Scientist: The target is the MRH domain of autophagy-related protein 27 from Candida glabrata: LNCKNHNVLSNYNVANKDILLKNELDTPPSKTSEMWYLAPCEDGSRRQRPSECSSDDLMCAIRHVKVDGSDHLTQKLDVHKSAKYEVEEVESGGFDIRFLGVKWGSNTIDATLSYSCDTNLKTDELVTTIWNSEYVLIEMSGPSGCKR

The starting binder is a nanobody: EVQLVESGGGLVQAGGSLRLFCAASGFTFSNAFVAWLRQAPGKRREWVAMIASRGRTYYADSVKDRFTISRDNAKNTVSLQMNSLKPEDTAIYFCAALSANDFISGDEYLHWGQGTQVTVSS

A model of the two together, with the target as the first chain:
Amino acid sequence: LNCKNHNVLSNYNVANKDILLKNELDTPPSKTSEMWYLAPCEDGSRRQRPSECSSDDLMCAIRHVKVDGSDHLTQKLDVHKSAKYEVEEVESGGFDIRFLGVKWGSNTIDATLSYSCDTNLKTDELVTTIWNSEYVLIEMSGPSGCKR
Amino acid sequence: EVQLVESGGGLVQAGGSLRLFCAASGFTFSNAFVAWLRQAPGKRREWVAMIASRGRTYYADSVKDRFTISRDNAKNTVSLQMNSLKPEDTAIYFCAALSANDFISGDEYLHWGQGTQVTVSS
């Protein structure tokens, strides 16, 4: 997105994130790892991303399952720069970007990237992810959710 | 032992209102992600509303502006206020939760209630 020219997002200093490694899920007899990459705003900088993700992704998440020492990609969520979206400010502070009609396997779903303000943090931190068949939510807390 | 118990379901005419409650024992909602889900006859279970550990709320498009999820930490309850009910809202409503430290998918909530029936007559 061109955040500098967006009527809502221009009021925020939204930081893109390199690879975010979410904690591993304990899914016996296997383990599942989940990685996120967030680049909602165009800034021209070179960014580190998972090799499974496109350079045109605004948001990308991948899941791998480790079984018997083998690591297998099981799920990928891509949100491309061409995605339709809506931005909504939140009364308690921060904003949501809801990406519409995102492809996930054979399904089409909406994915929400949520930012909350926390002035005590130097960088945004991951609070919560929900990644199911009906809904994707990623919730960040930190300076990006703080209005200028 | 964790138990979630739903209540407040019943029969209501279209356009009416109901308030559902979810009470927890052995589990504290103040640090939890809590969702209401519903399952209509012959359909897959779907999420309806969610409240994050810090109080941010999220709604499915089908219920947005009609339903309100809220949390009462003093009573360790979560509620769902349902207004302007339609026959298509008829379903068993489930409360589901996980702690802030858990990953989730919609099929893998850690704690579930038994459900409460909501029936909306035309």
């Amino acid at each position: 997105l061109n955040c500098k020219n967006h009527n809502v997002l221009s009021n925020y200093n939204v930081a893109n994130k390199d690879i975010l490694l979410k904690n591993e899920l304990d899914t016996p007899p296997s383990k599942t790892s989940e990685m996120w990459y967030l680049a909602p705003c165009e800034d021209g900088s070179r960014r580190q991303r998972p090799s499974e993700c496109s350079s045109d992704d605004l948001m990308c998440a991948i899941r791998h399952v480790k079984v018997d020492g083998s690591d297998h990609l099981t799920q990928k969520l891509d949100v491309h720069k061409s995605a339709k979206y809506e931005v909504e400010e939140v009364e308690s502070g921060g904003f949501d970007i809801r990406f519409l009609g995102v492809k996930w396997g054979s399904n089409t779903i909406d994915a929400t990237l949520s930012y909350s303000c926390d002035t005590n943090l130097k960088t945004d931190e991951l609070v919560t992810t929900i990644w199911n068949s009906e809904y994707v939510l990623i919730e960040m807390s930190g300076p990006s959710g703080c209005k200028r | 032992e964790v138990q979630l118990v739903e209540s407040g379901g019943g029969l209501v005419q279209a356009g009416g209102s109901l308030r559902l409650f979810c009470a927890a024992s052995g589990f504290t909602f103040s640090n939890a992600f809590v969702a209401w889900l519903r399952q209509a006859p012959g359909k897959r279970r779907e999420w309806v509303a969610m409240i994050a550990s810090r109080g941010r709320t999220y709604y499915a498009d089908s219920v947005k502006d009609r339903f309100t999820i809220s949390r009462d930490n003093a009573k360790n309850t979560v509620s769902l206020q349902m207004n302007s009910l339609k026959p298509e809202d008829t379903a068993i409503y489930f409360c589901a939760a996980l702690s802030a430290n858990d990953f989730i998918s919609g099929d893998e909530y850690l704690h579930w209630g038994q459900g409460t029936q909501v029936t909306v007559s035309s």

Colleague: All structures and binding changes here are computed predictions, with no measurement to confirm them.

Scientist: Numbering each chain sequentially, what does L98K in the binder's CDR3 do?

Colleague: It is predicted to boost binding. Leucine has no stable contact, whereas lysine rests against target I130, probably helped by its longer reach. Binder Y109 also gains contact with target L25. This mutant becomes the baseline.

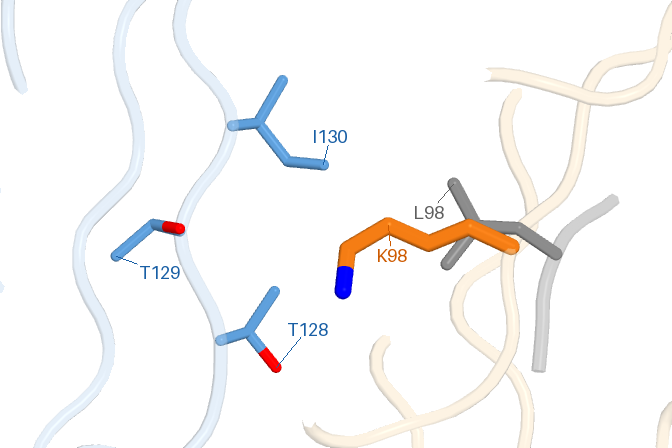
L98K near target T128, T129 and I130, with the old side chain gray, the new one orange and target residues blue. Throughout, dashed lines are the polar contacts of just the one model drawn; the text goes by what most predictions agree on, which may be fewer bonds.

Scientist: What about Y58N in CDR2?

Colleague: The calculation disfavors it. Tyrosine hydrogen-bonds to target S114 and E139 and lies against L137. Asparagine bonds to target R98 and Y135 instead, which apparently cannot replace the ring's broad contact. Y58 stays.

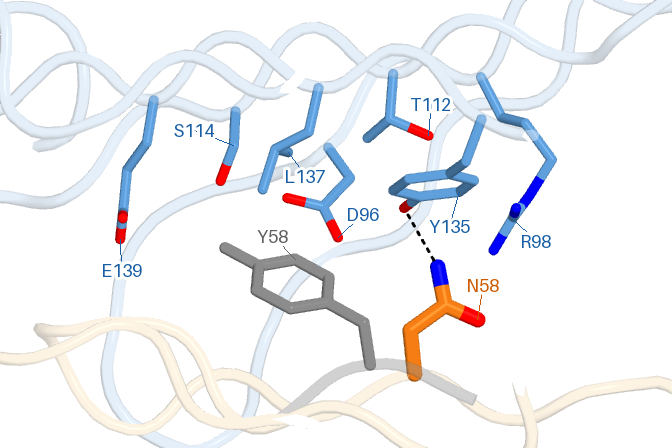
Y58N with target R98, S114, Y135, L137 and E139.

Scientist: And I104Q+S105Y in CDR3?

Colleague: That mutant is expected to be a weaker binder and is dropped. Glutamine loses isoleucine's faint contact with target E34, while tyrosine gives up serine's hydrogen bonds to target R63 and only grazes T74. The binder also shifts, and neither substitution can be blamed alone.

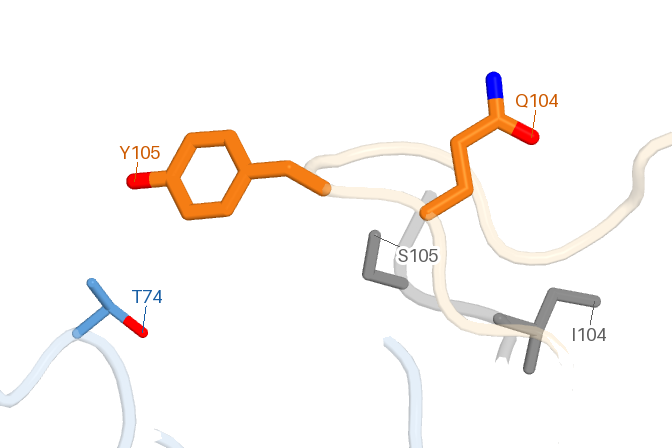
I104Q+S105Y near target T74, with the old binder overlaid on the new pose.

Scientist: What if Y58N comes with a CDR3 change, as Y58N+I104G?

Colleague: The pair is predicted to diminish binding sharply, so the baseline stands. No reliable binding arrangement emerges, leaving the new contacts unknown. Y58N is already unfavorable alone, and glycine may add to the cost by loosening CDR3.

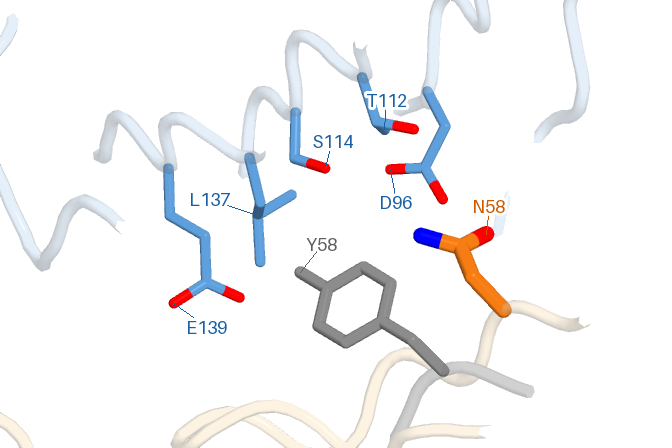
Y58N with target D96, T112, S114, L137 and E139.

Scientist: How does R56D+S105D, spanning CDR2 and CDR3, fare?

Colleague: It is strongly disfavored by the calculation and is discarded. In the baseline, binder R56 forms a salt bridge with target D96 and hydrogen-bonds to S114 and the Y115 backbone, while binder S105 bonds to target R63. The mutant cannot be placed with confidence. Aspartate at 56 could repel target D96, but its effect is not isolated.

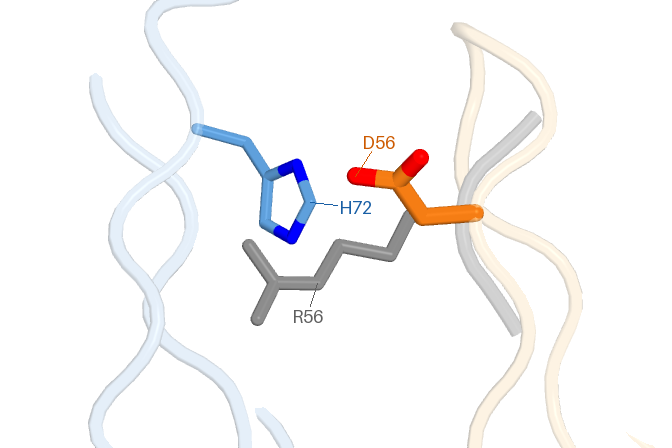
R56D near target H72, with the old binder overlaid on the new pose.

Scientist: What happens with N101M in CDR3?

Colleague: Predicted binding is about the same. Neither side chain holds a lasting contact with the target, so the added hydrophobic surface seems to go unused. N101 remains.

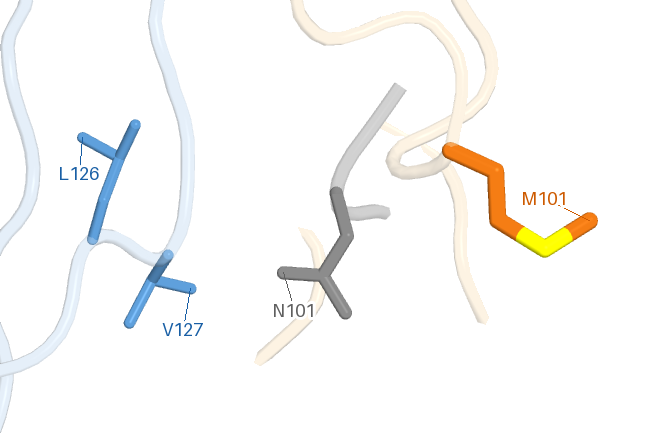
N101M with target L126 and V127.

Scientist: And I104N+S105Q in the same loop?

Colleague: The calculation is essentially indifferent, and the baseline stays. Asparagine bonds to the backbone of target N23 and contacts L25, while glutamine loses serine's bonds to target R63 and just brushes L25. Gains may offset losses. Losing those R63 bonds is therefore unlikely to explain I104Q+S105Y by itself.

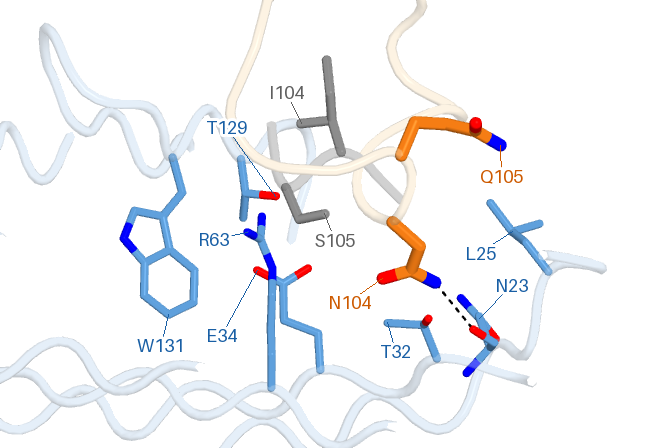
I104N+S105Q with target N23, L25, E34 and R63.

Scientist: What does D107T in CDR3 do?

Colleague: It leaves expected binding roughly unchanged and is not kept. Threonine removes a negative charge near target E134 and lightly touches W131. Less repulsion might help, but the binder shifts and its R54 loses a hydrogen bond to target S141, perhaps cancelling any benefit.

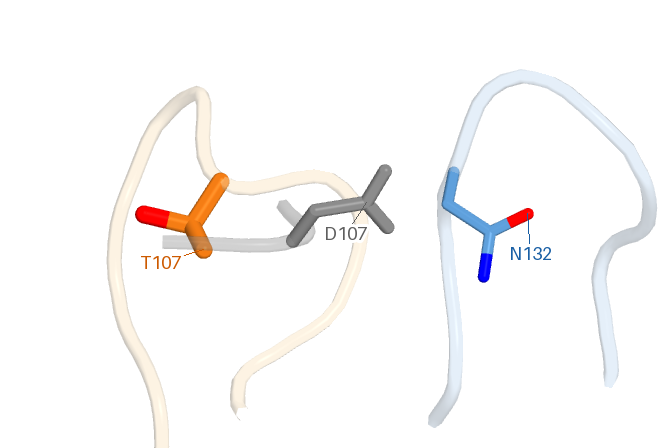
D107T beside target N132.

Scientist: And Y109Q, further along CDR3?

Colleague: It is predicted to diminish binding. Tyrosine lies against target L25 and T27, whereas glutamine only skims L25. An aromatic ring probably covers this partly nonpolar patch better than a flexible amide, so Y109 is retained.

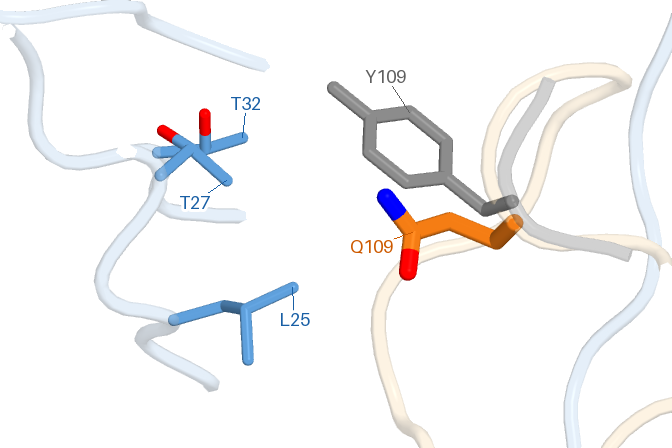
Y109Q with target L25, T27 and T32.

Scientist: What about F103L+I104L, also in CDR3?

Colleague: It is slightly favored by the calculation. L103 keeps phenylalanine's contact with target N23, while L104 nestles against target L25, T32 and E34, where isoleucine only grazed E34. Binder S53 also gains hydrogen bonds to target T128 and E139. A snugger fit may explain the small gain, though neither substitution earns the credit alone. Both join L98K in the baseline.

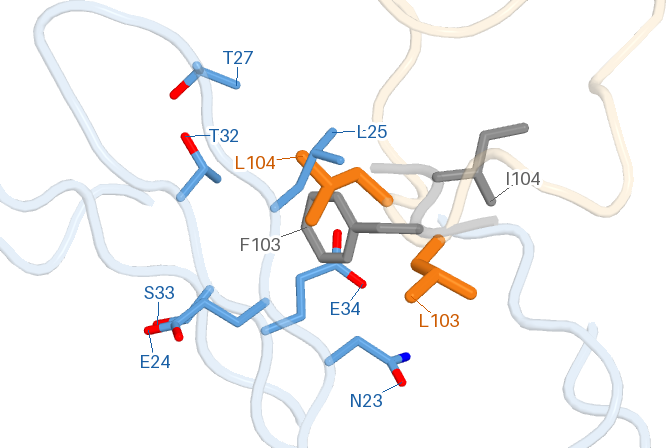
F103L+I104L with target N23, L25, T32 and E34.

Scientist: How does the neighboring pair S105W+G106D compare with that baseline?

Colleague: It is expected to be a much weaker binder and is set aside. In this baseline, S105 sits against target T129, I130 and W131, hydrogen-bonding to E34 and T129 and pairing backbone to backbone with W131. Tryptophan still contacts that target strand but loses the E34 bonds and the backbone pairing, while D106 gains a salt bridge with target R63. The bulky ring may disturb a close fit.

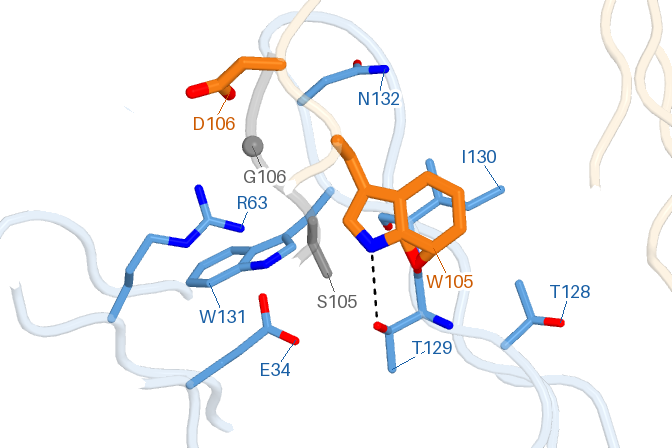
S105W+G106D with target E34, R63, T129, I130 and W131.

Scientist: And G106D+L110F, both in CDR3?

Colleague: Predicted binding hardly moves, so neither is adopted. Where glycine made only glancing contacts, D106 again bridges to target R63, but it also lies near the like-charged E34. F110 rests on target I130, replacing leucine's faint contacts with N132 and Y135. Since D106 is tolerated here, tryptophan is the likelier culprit in the previous mutant.

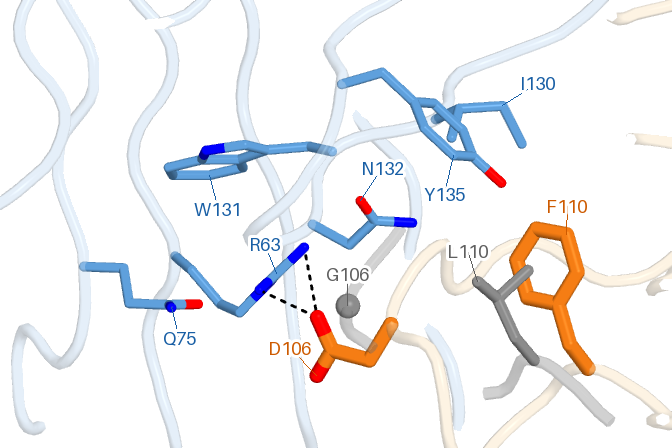
G106D+L110F with target R63, I130, N132 and Y135.

Scientist: What does A52T+S53T in CDR2 do?

Colleague: It is predicted to boost binding. Alanine scarcely reaches target L137 and E139, whereas T52 both presses against E139 and hydrogen-bonds to it. T53 preserves serine's bonds to target T128 and E139, and binder F33 gains contact with T128. A new hydroxyl facing a carboxylate is a plausible reason, though the substitutions are not separated. Both enter the baseline.

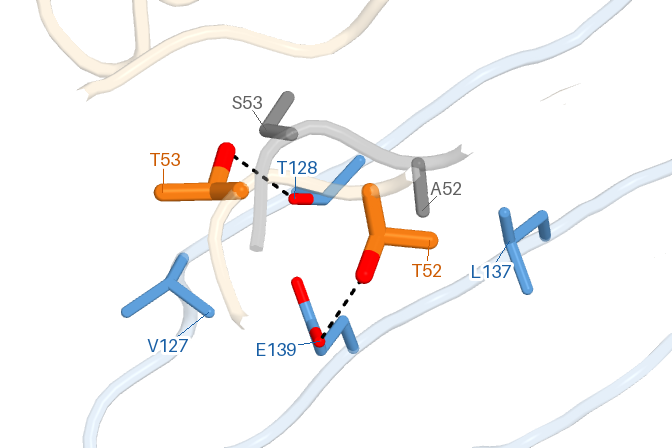
A52T+S53T with target V127, T128, L137 and E139.

Scientist: And T52Y+R54T in that loop?

Colleague: The calculation disfavors it heavily, and the baseline holds. Tyrosine trades threonine's hydrogen bond to target E139 for one to Y135, while lying against L137 and E139. T54 bonds to target E139 but lacks arginine's contacts with S116 and S141. Binder Y58 also loses contact with target L137. Extra bulk at 52, shorter reach at 54, or both could be responsible.

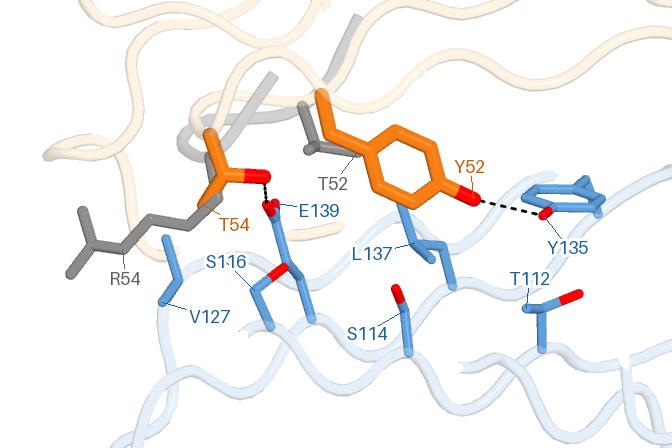
T52Y+R54T with target S116, Y135, L137 and E139.

Scientist: What about L104I, restoring the original CDR3 residue?

Colleague: It is expected to bind about equally well, so L104 stays. Isoleucine now contacts target L25, T32 and E34 just as leucine does. This suggests that the fit depends more on the surrounding loop than on which isomer occupies 104.

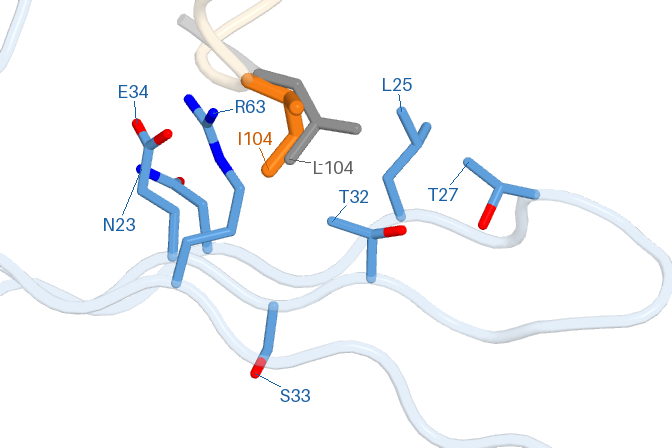
L104I with target L25, T32 and E34.

Scientist: Which design comes out best overall?

Colleague: The one carrying A52T+S53T+L98K+F103L+I104L. It is predicted to be a far stronger binder than the starting design, although its modelled interface is only moderately confident. Its sequence is: EVQLVESGGGLVQAGGSLRLFCAASGFTFSNAFVAWLRQAPGKRREWVAMITTRGRTYYADSVKDRFTISRDNAKNTVSLQMNSLKPEDTAIYFCAAKSANDLLSGDEYLHWGQGTQVTVSS

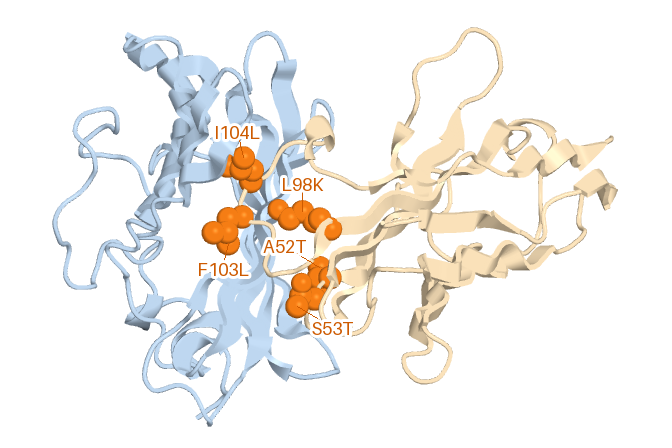
The whole final complex, with the target pale blue, the binder pale orange and side chains that differ from the start as orange spheres.

Scientist: What does this target want from a binder?

Colleague: The predictions favor CDR2 and CDR3 fitting closely against the target's strands. In CDR2, that means small hydroxyl-bearing residues at 52 and 53 for target E139 and T128, a long arginine at 54 reaching target S116 and S141, a positive charge at 56 opposite target D96, and tyrosine at 58 over target L137. Binder F33 adds contact with target T128 and I130, and binder W47 and M50 with target Y135, though these positions are never varied.

In CDR3, they favor lysine at 98, which ends up bonding to the backbone of target T129, leucine at 103 by target N23, and leucine or isoleucine at 104 against target L25, T32 and E34. A small serine at 105 suits the space beside target T129 and W131, and tyrosine is preferred to glutamine at 109.

They argue against replacing the binder's rings at 58 or 109 with amides. With less certainty, because the evidence comes from paired substitutions, they also disfavor bulky aromatics at 52 or 105, a short side chain at 54, and a negative charge at 56.